The target is subunit IIB of a PTS sugar transporter from Chloroflexota, or possibly one domain of it. The binding site spans strand residues Ala61 and Ile73 to Asn75, loop residues Thr62 to Lys64 and Asp68 to Pro72, and helix residues Gln87, Glu91 and Thr95.

Target sequence: MTNRTLKILAVCGSGVVSSSMIVTQIKDILGAHNIKVQTFELMPQMVKSHLERNEADLVVATTKVPGDIDIPIINAVALLSGMGKEQFVEELVTTAKKILDEGNGG

The binder is a nanobody, and it starts as: QVQLVESGGGSVQPGGSLRLSCVVSGYTDWINAVGWFRQVPGKGLEWVSGISVDDGTTYYADSVKGRFTISQDNAKNTVYLQMNSLKPEDTAMYYCAASLGFVRKRRAYLYWGKGTQVTVSS

In silico complex, binder last:
């Protein structure tokens, strides 16, 4: 169902790129497909501990995320480089729809 | 974009052996786990085995422990499943899959091959 809000962990390392830039693009991409998104901006090393106390559906990361992460992780480096952005968009949308379908008993 | 290509399926008699291969491309330094799943027509997908790519730790479903061995050749970006002492109930389509996260959770596996058929019959 497209009415359920998808919970996404937006992960960037420190440096010149902030996770807020990634969040904007995630919301734009998924919003074009009528997918509501709640995002949480985290450093890579915080993802595992966040998931111990909170639920989330998906990690979207521009840097490798350490630990045994049991939800899907999508490589978002294309948003930084500009190379392969269309493929990233398809991967993000396809994954989001799959999670929402499974979450609704699909 | 991660792509996986399986090979090595075929027909064998009970007690025989096969070695499956899975060649992985794209984002290979991000891949945390490679796993094998299987599906008999009309039944659900069953996790068979997995390997943590960085440290080489291997995991097996109880139904295949002692008979199947998963291994990797990182120089070739290839993961293998050696299947010994094959039984008719091992007959299935075998899929290779990759996860950027946990090795034993199906939902963490986003990238899937098209599968290779294994048939064990006299």
């Amino acid at each position: 169902m497209t009415n359920r809000t998808l919970k996404i962990l937006a992960v960037c390392g420190s440096g010149v790129v902030s996770s807020s830039m990634i969040v904007t693009q995630i919301k734009d991409i998924l919003g074009a497909h009528n997918i509501k998104v709640q995002t949480f901006e985290l450093m890579p090393q915080m993802v595992k501990s966040h998931l111990e106390r909170n639920e989330a559906d998906l990690v979207v990361a521009t840097t490798k995320v350490p630990g045994d992460i049991d939800i899907p992780i999508i490589n978002a480096v294309a948003l930084l480089s500009g190379m392969g952005k269309e493929q990233f968009v398809e991967e993000l949308v396809t994954t989001a729809k799959k999670i929402l379908d499974e979450g609704n008993g699909g | 974009q991660v792509q996986l290509v399986e090979s090595g399926g075929g027909s064998v008699q009970p007690g025989g052996s096969l070695r499956l291969s899975c060649v992985v491309s794209g984002y290979t330094d991000w891949i945390n786990a490679v796993g094998w799943f299987r599906q008999v027509p009309g039944k659900g997908l069953e996790w068979v085995s997995g390997i943590s790519v960085d440290d080489g730790t291997t995991y097996y479903a109880d139904s295949v422990k002692g008979r199947f061995t998963i291994s990797q050749d990182n120089a070739k970006n290839t993961v293998y499943l050696q299947m010994n002492s094959l039984k008719p109930e091992d007959t299935a389509m075998y899929y290779c899959a990759a996860s950027l996260g946990f090795v034993r959770k199906r939902r963490a596996y986003l990238y899937w091959g098209k599968g290779t058929q294994v048939t064990v019959s006299s």

Numbering runs sequentially along each chain and follows no antibody scheme. Every structure and outcome here is a computed prediction, untested by experiment. Each candidate is made from, and compared with, the best design so far, called the parent sequence.

Binder Tyr111, in CDR3, rests against target Glu91 and hydrogen-bonds to it. Is p.Tyr111Ser predicted to favour or disfavour binding?

Result: It disfavours binding in the model, and no reliable pose emerges. Serine keeps a hydroxyl but is probably too short to reach Glu91.

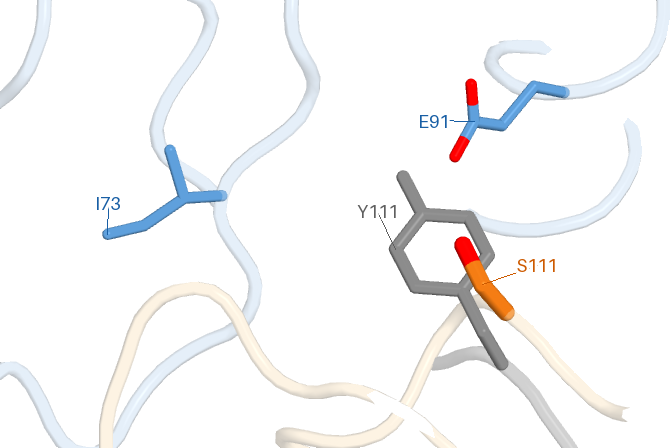
The p.Tyr111Ser mutation near target Ile73 and Glu91, with the old side chain gray, the new one orange and target residues blue. Only one of the repeated predictions is pictured each time, with dashes for its possible hydrogen bonds; a bond that most other predictions lack is treated as absent in the text.

Binder Gly101, in CDR3, only grazes target Ile69 and Ile73. Would the p.Gly101Leu variant be expected to bind less well than the parent sequence?

Result: Yes, less well, with an uncertain placement. Two nearby isoleucines might seem to invite a hydrophobic side chain, but there may be no room for one.

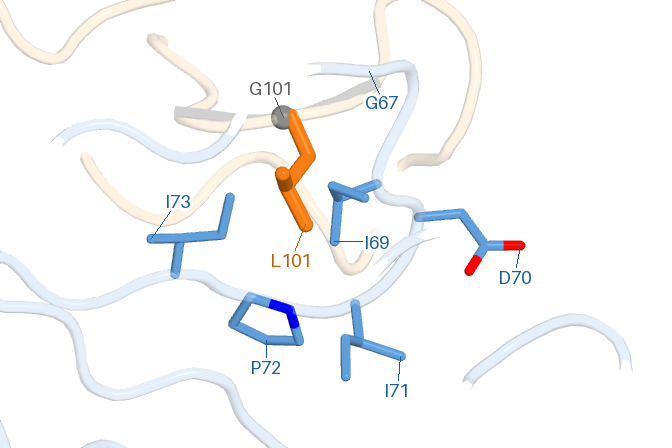
The p.Gly101Leu mutation with target Gly67 and Ile69 to Ile73.

Does p.Tyr111Asp, which replaces the binder's ring and hydroxyl at target Glu91 with a short acid, improve predicted recognition?

Result: No, predicted recognition worsens and the pose is unreliable. Aspartate lacks tyrosine's reach, and its charge probably repels the glutamate.

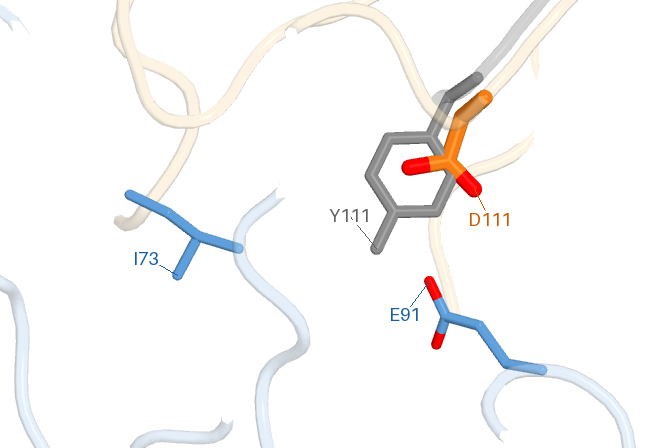
The p.Tyr111Asp mutation with target Ile73 and Glu91.

In CDR1, binder Tyr27 lies against target Asn75. Does the model have p.Tyr27Trp favouring or disfavouring binding?

Result: It favours predicted binding, and this candidate becomes the parent sequence. Trp27 makes no lasting contact with the target, so the contacts do not explain the gain. An effect on the shape of CDR1 is one possibility.

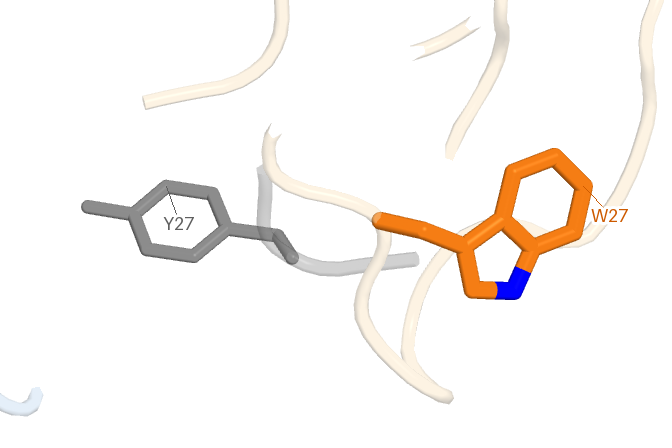
The p.Tyr27Trp mutation, with no target residue near enough to draw.

Binder Ala108, in CDR3, sets its methyl group against target Asp70. Would the p.Ala108Trp variant be predicted to bind less well than the parent sequence?

Result: Yes, far less well, and the model cannot place it with confidence. The large indole probably does not fit where CDR3 meets the target loop.

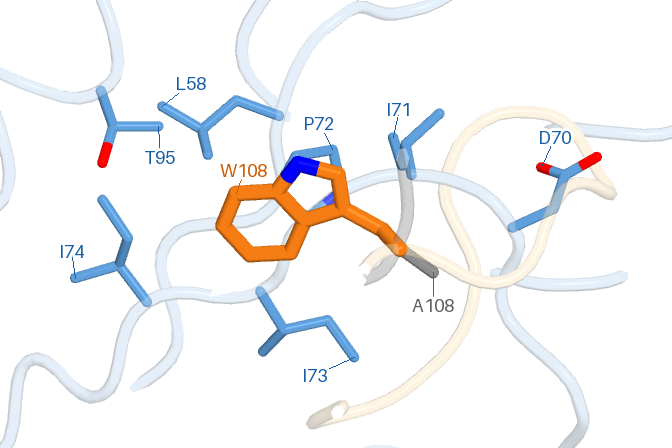
The p.Ala108Trp mutation with target Leu58, Asp70 to Ile74 and Thr95.

Binder Arg107, also in CDR3, hydrogen-bonds to the backbone of target Asp70. Does p.Arg107Pro improve modelled recognition?

Result: No, modelled recognition is much worse, with no dependable pose. Proline cannot donate a hydrogen bond, and its ring restricts the backbone, which may bend CDR3 out of shape.

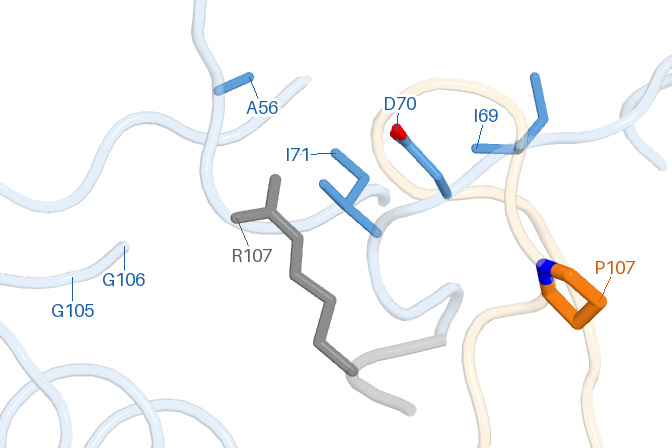
The p.Arg107Pro mutation with target residues including Ile69, Asp70 and Ile71.

Binder Trp30, in CDR1, covers target Ala61, Thr62, Thr63, Lys64 and Asn75, while binder Leu110, in CDR3, touches target Thr95. Are p.Trp30His and p.Leu110His together predicted to favour or disfavour binding?

Result: They strongly disfavour it in the model, and the pose becomes uncertain. Both put a more polar side chain at a packing position, and histidine covers less surface than tryptophan. Either or both could be responsible.

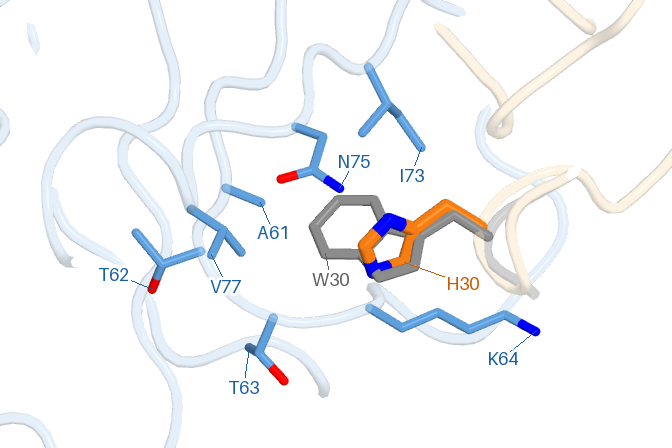
The p.Trp30His mutation with target Ala61 to Lys64, Ile73, Asn75 and Val77.

Binder Lys105, in CDR3, leans on target Asp70. Would the p.Lys105Tyr variant be expected to bind less well than the parent sequence?

Result: Yes, much less well, and no trustworthy pose is found. Although the lysine forms no salt bridge in the model, a flexible, positive side chain probably suits this acidic spot better than a neutral ring.

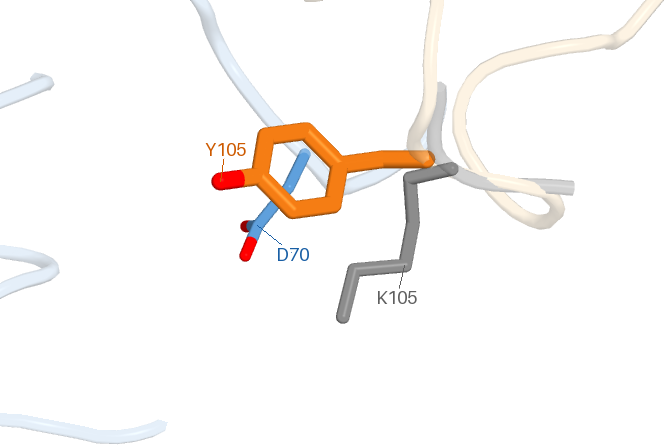
The p.Lys105Tyr mutation beside target Asp70.

Binder Leu110 packs against Thr95 on the target helix. Does p.Leu110Lys alone improve predicted recognition?

Result: No, predicted recognition falls sharply and the placement is unreliable. Target Glu91 is nearby, but any attraction to it seems not to make up for putting a charge where a hydrophobic side chain packs.

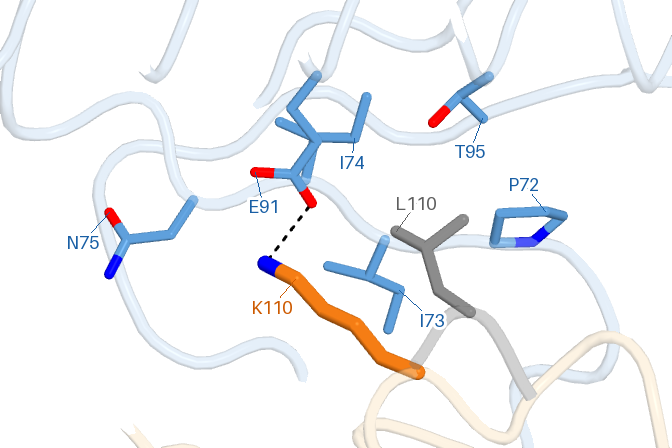
The p.Leu110Lys mutation with target Pro72 to Asn75, Glu91 and Thr95.

The mutation p.Ala108Gly removes the binder methyl group that touches target Asp70. Is it expected to favour or disfavour binding?

Result: It heavily disfavours predicted binding, leaving no settled pose. Glycine gives up the contact and may loosen the loop. Taken with the tryptophan result, this suggests that the position needs a side chain but has limited space.

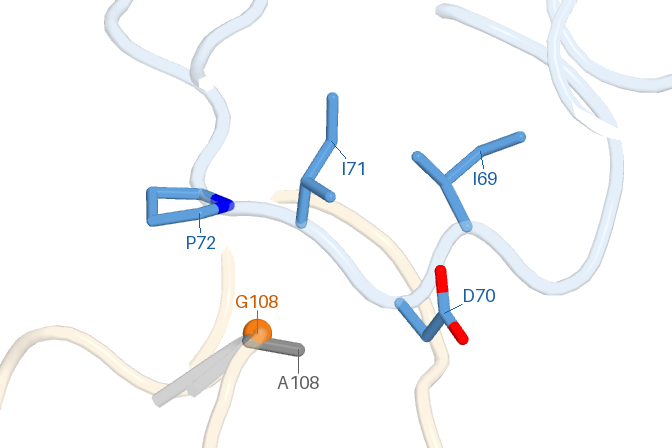
The p.Ala108Gly mutation with target Ile69 to Pro72.

Binder Trp30 spans target Ala61 to Lys64 and Asn75, and binder Leu100, in CDR3, sits on target Ile73. Would a variant with p.Trp30Ser and p.Leu100Arg be predicted to bind less well than the parent sequence?

Result: Yes, far less well, with no convincing pose. Serine removes a broad packing surface, and arginine brings a charge to a hydrophobic residue. Both are plausible causes, and this candidate cannot separate them.

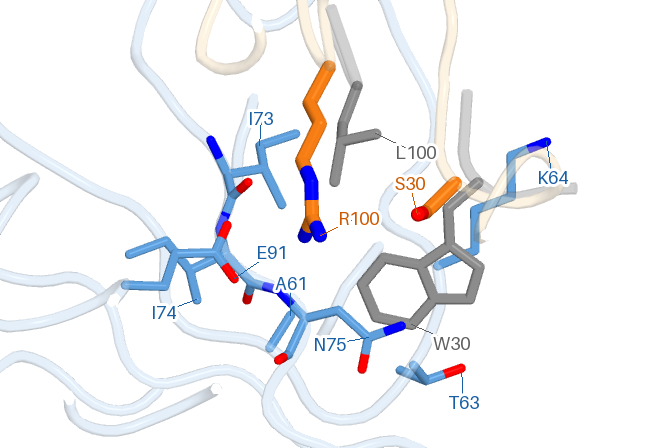
The p.Trp30Ser and p.Leu100Arg mutations with target residues including Ala61, Lys64, Ile73 and Asn75.

Binder Phe102, in CDR3, touches target Asp68 and Asp70 and shares a backbone-to-backbone hydrogen bond with Ile69. Binder Arg107 bonds to the backbone of target Asp70. Do p.Phe102Tyr and p.Arg107Lys together improve modelled recognition?

Result: No, modelled recognition is about the same, and the parent sequence stays. Tyr102 keeps all of phenylalanine's contacts, while Lys107 loses the hydrogen bond and only brushes target Asp70, Ile71 and Pro72. That bond may be dispensable if a flexible, positive side chain remains, or the two mutations may offset each other.

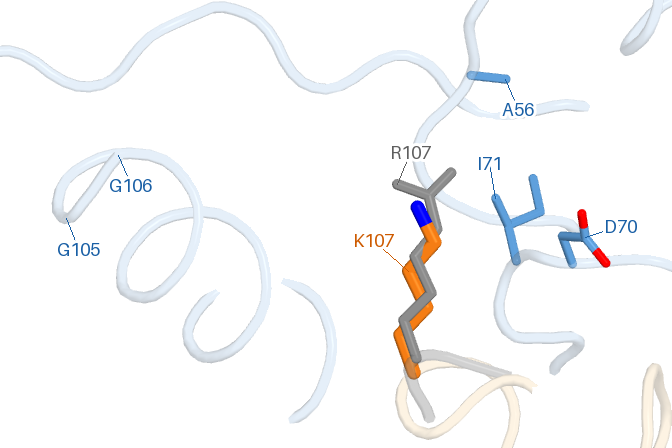
The p.Arg107Lys mutation with target residues including Ala56, Asp70 and Ile71.

Binder Tyr111 offers target Glu91 both a ring and a hydrogen bond. Is p.Tyr111Phe, which removes only the hydroxyl, predicted to favour or disfavour binding?

Result: It disfavours binding in the model, and the pose is uncertain. Since serine and aspartate also fare worse, the likely requirement is a hydrogen-bond donor held out at the length of a tyrosine.

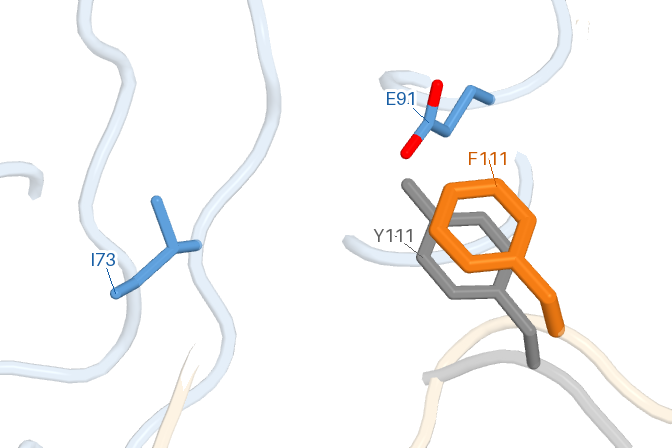
The p.Tyr111Phe mutation with target Ile73 and Glu91.

Binder Ala108 has just its methyl group against target Asp70. Would the p.Ala108Thr variant be expected to bind less well than the parent sequence?

Result: No, it is predicted to bind far better, and it becomes the parent sequence. Thr108 keeps the contact with target Asp70 and adds one with Ile71. Its small, branched side chain seems to fill a space that glycine leaves empty and tryptophan overcrowds.

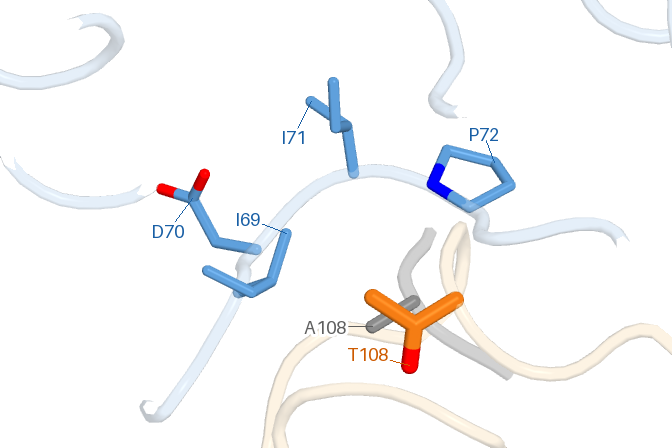
The p.Ala108Thr mutation with target Ile69 to Pro72.

In this parent sequence, binder Leu100 rests on target Ile73, and binder Phe102 touches target Asp68 and bonds backbone to backbone with Ile69. Do p.Leu100Phe and p.Phe102Tyr together improve predicted recognition?

Result: Yes, predicted recognition improves, and both are carried forward. Each new residue keeps its predecessor's contacts, and binder Trp30 now also reaches target Ile73. Tighter hydrophobic packing around that isoleucine is a plausible reason, but neither mutation is tried alone, so the credit belongs to the pair.

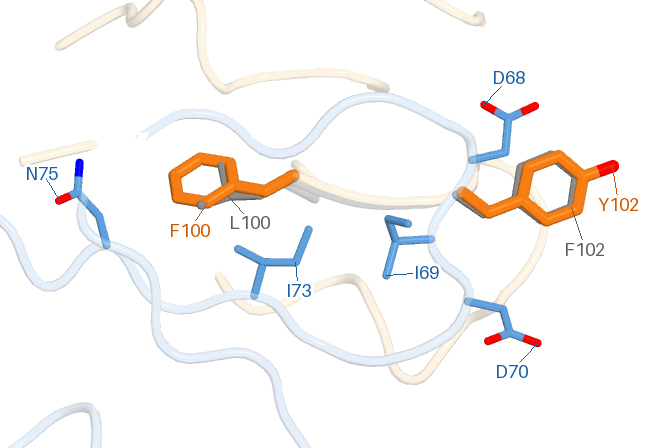
The p.Leu100Phe and p.Phe102Tyr mutations with target Asp68 to Asp70, Ile73 and Asn75.

Binder Gly101 makes only glancing contact with target Ile69 and Ile73. Does the model have p.Gly101Val favouring or disfavouring binding?

Result: It strongly disfavours predicted binding, and no reliable pose is found. As with leucine, the side chain may crowd the target, or the loop may need a backbone shape that glycine adopts most easily.

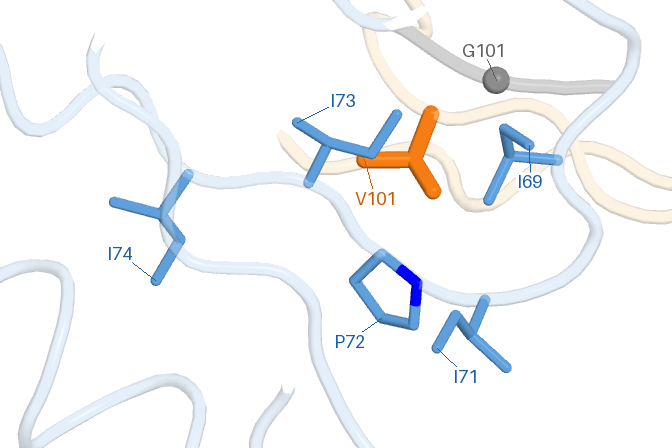
The p.Gly101Val mutation with target Ile69 and Ile71 to Ile74.

The best design overall carries p.Tyr27Trp, p.Leu100Phe, p.Phe102Tyr and p.Ala108Thr. It is predicted to bind far better than the starting nanobody, and its interface is modelled with confidence.

Final sequence: QVQLVESGGGSVQPGGSLRLSCVVSGWTDWINAVGWFRQVPGKGLEWVSGISVDDGTTYYADSVKGRFTISQDNAKNTVYLQMNSLKPEDTAMYYCAASFGYVRKRRTYLYWGKGTQVTVSS

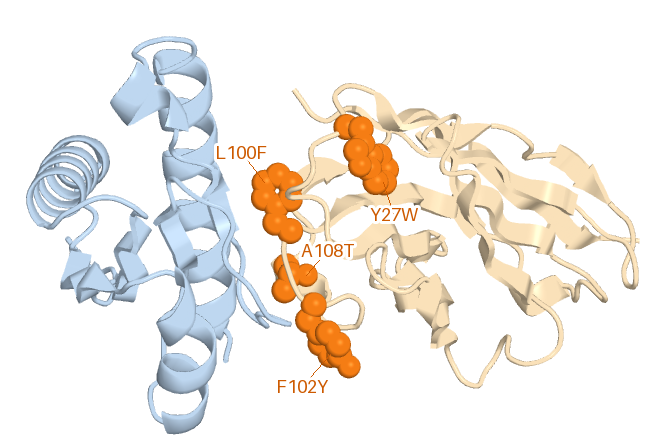
The whole final complex, with the target pale blue, the binder pale orange and the side chains that differ from the start as orange spheres.

So what does this target want? The predictions favour a CDR3 fitted closely to the target's Asp68 to Ile73 stretch. On the binder, that means a hydrophobic residue at 100 over target Ile73, glycine at 101, and an aromatic residue at 102 whose backbone bonds to target Ile69. Target Asp70 is met by binder Lys105 and by Arg107, which forms a salt bridge and a hydrogen bond with it in the final model. Beside them, the small threonine at 108 gives the clearest gain.

Further along, the predictions favour binder Leu110, which ends up on target Pro72, and Tyr111 with its hydroxyl on target Glu91. In CDR1 they favour tryptophan at 27, for unclear reasons, and Trp30 supplies the broadest contact, although it is only ever replaced alongside another mutation. Binder Asp29 and Gln1, never varied, add hydrogen bonds to target Lys64 and Gln87.

The models argue against leucine or valine at binder position 101, tyrosine at 105, proline at 107, glycine or great bulk at 108, a positive charge at 110, and losing either the reach or the hydroxyl of Tyr111.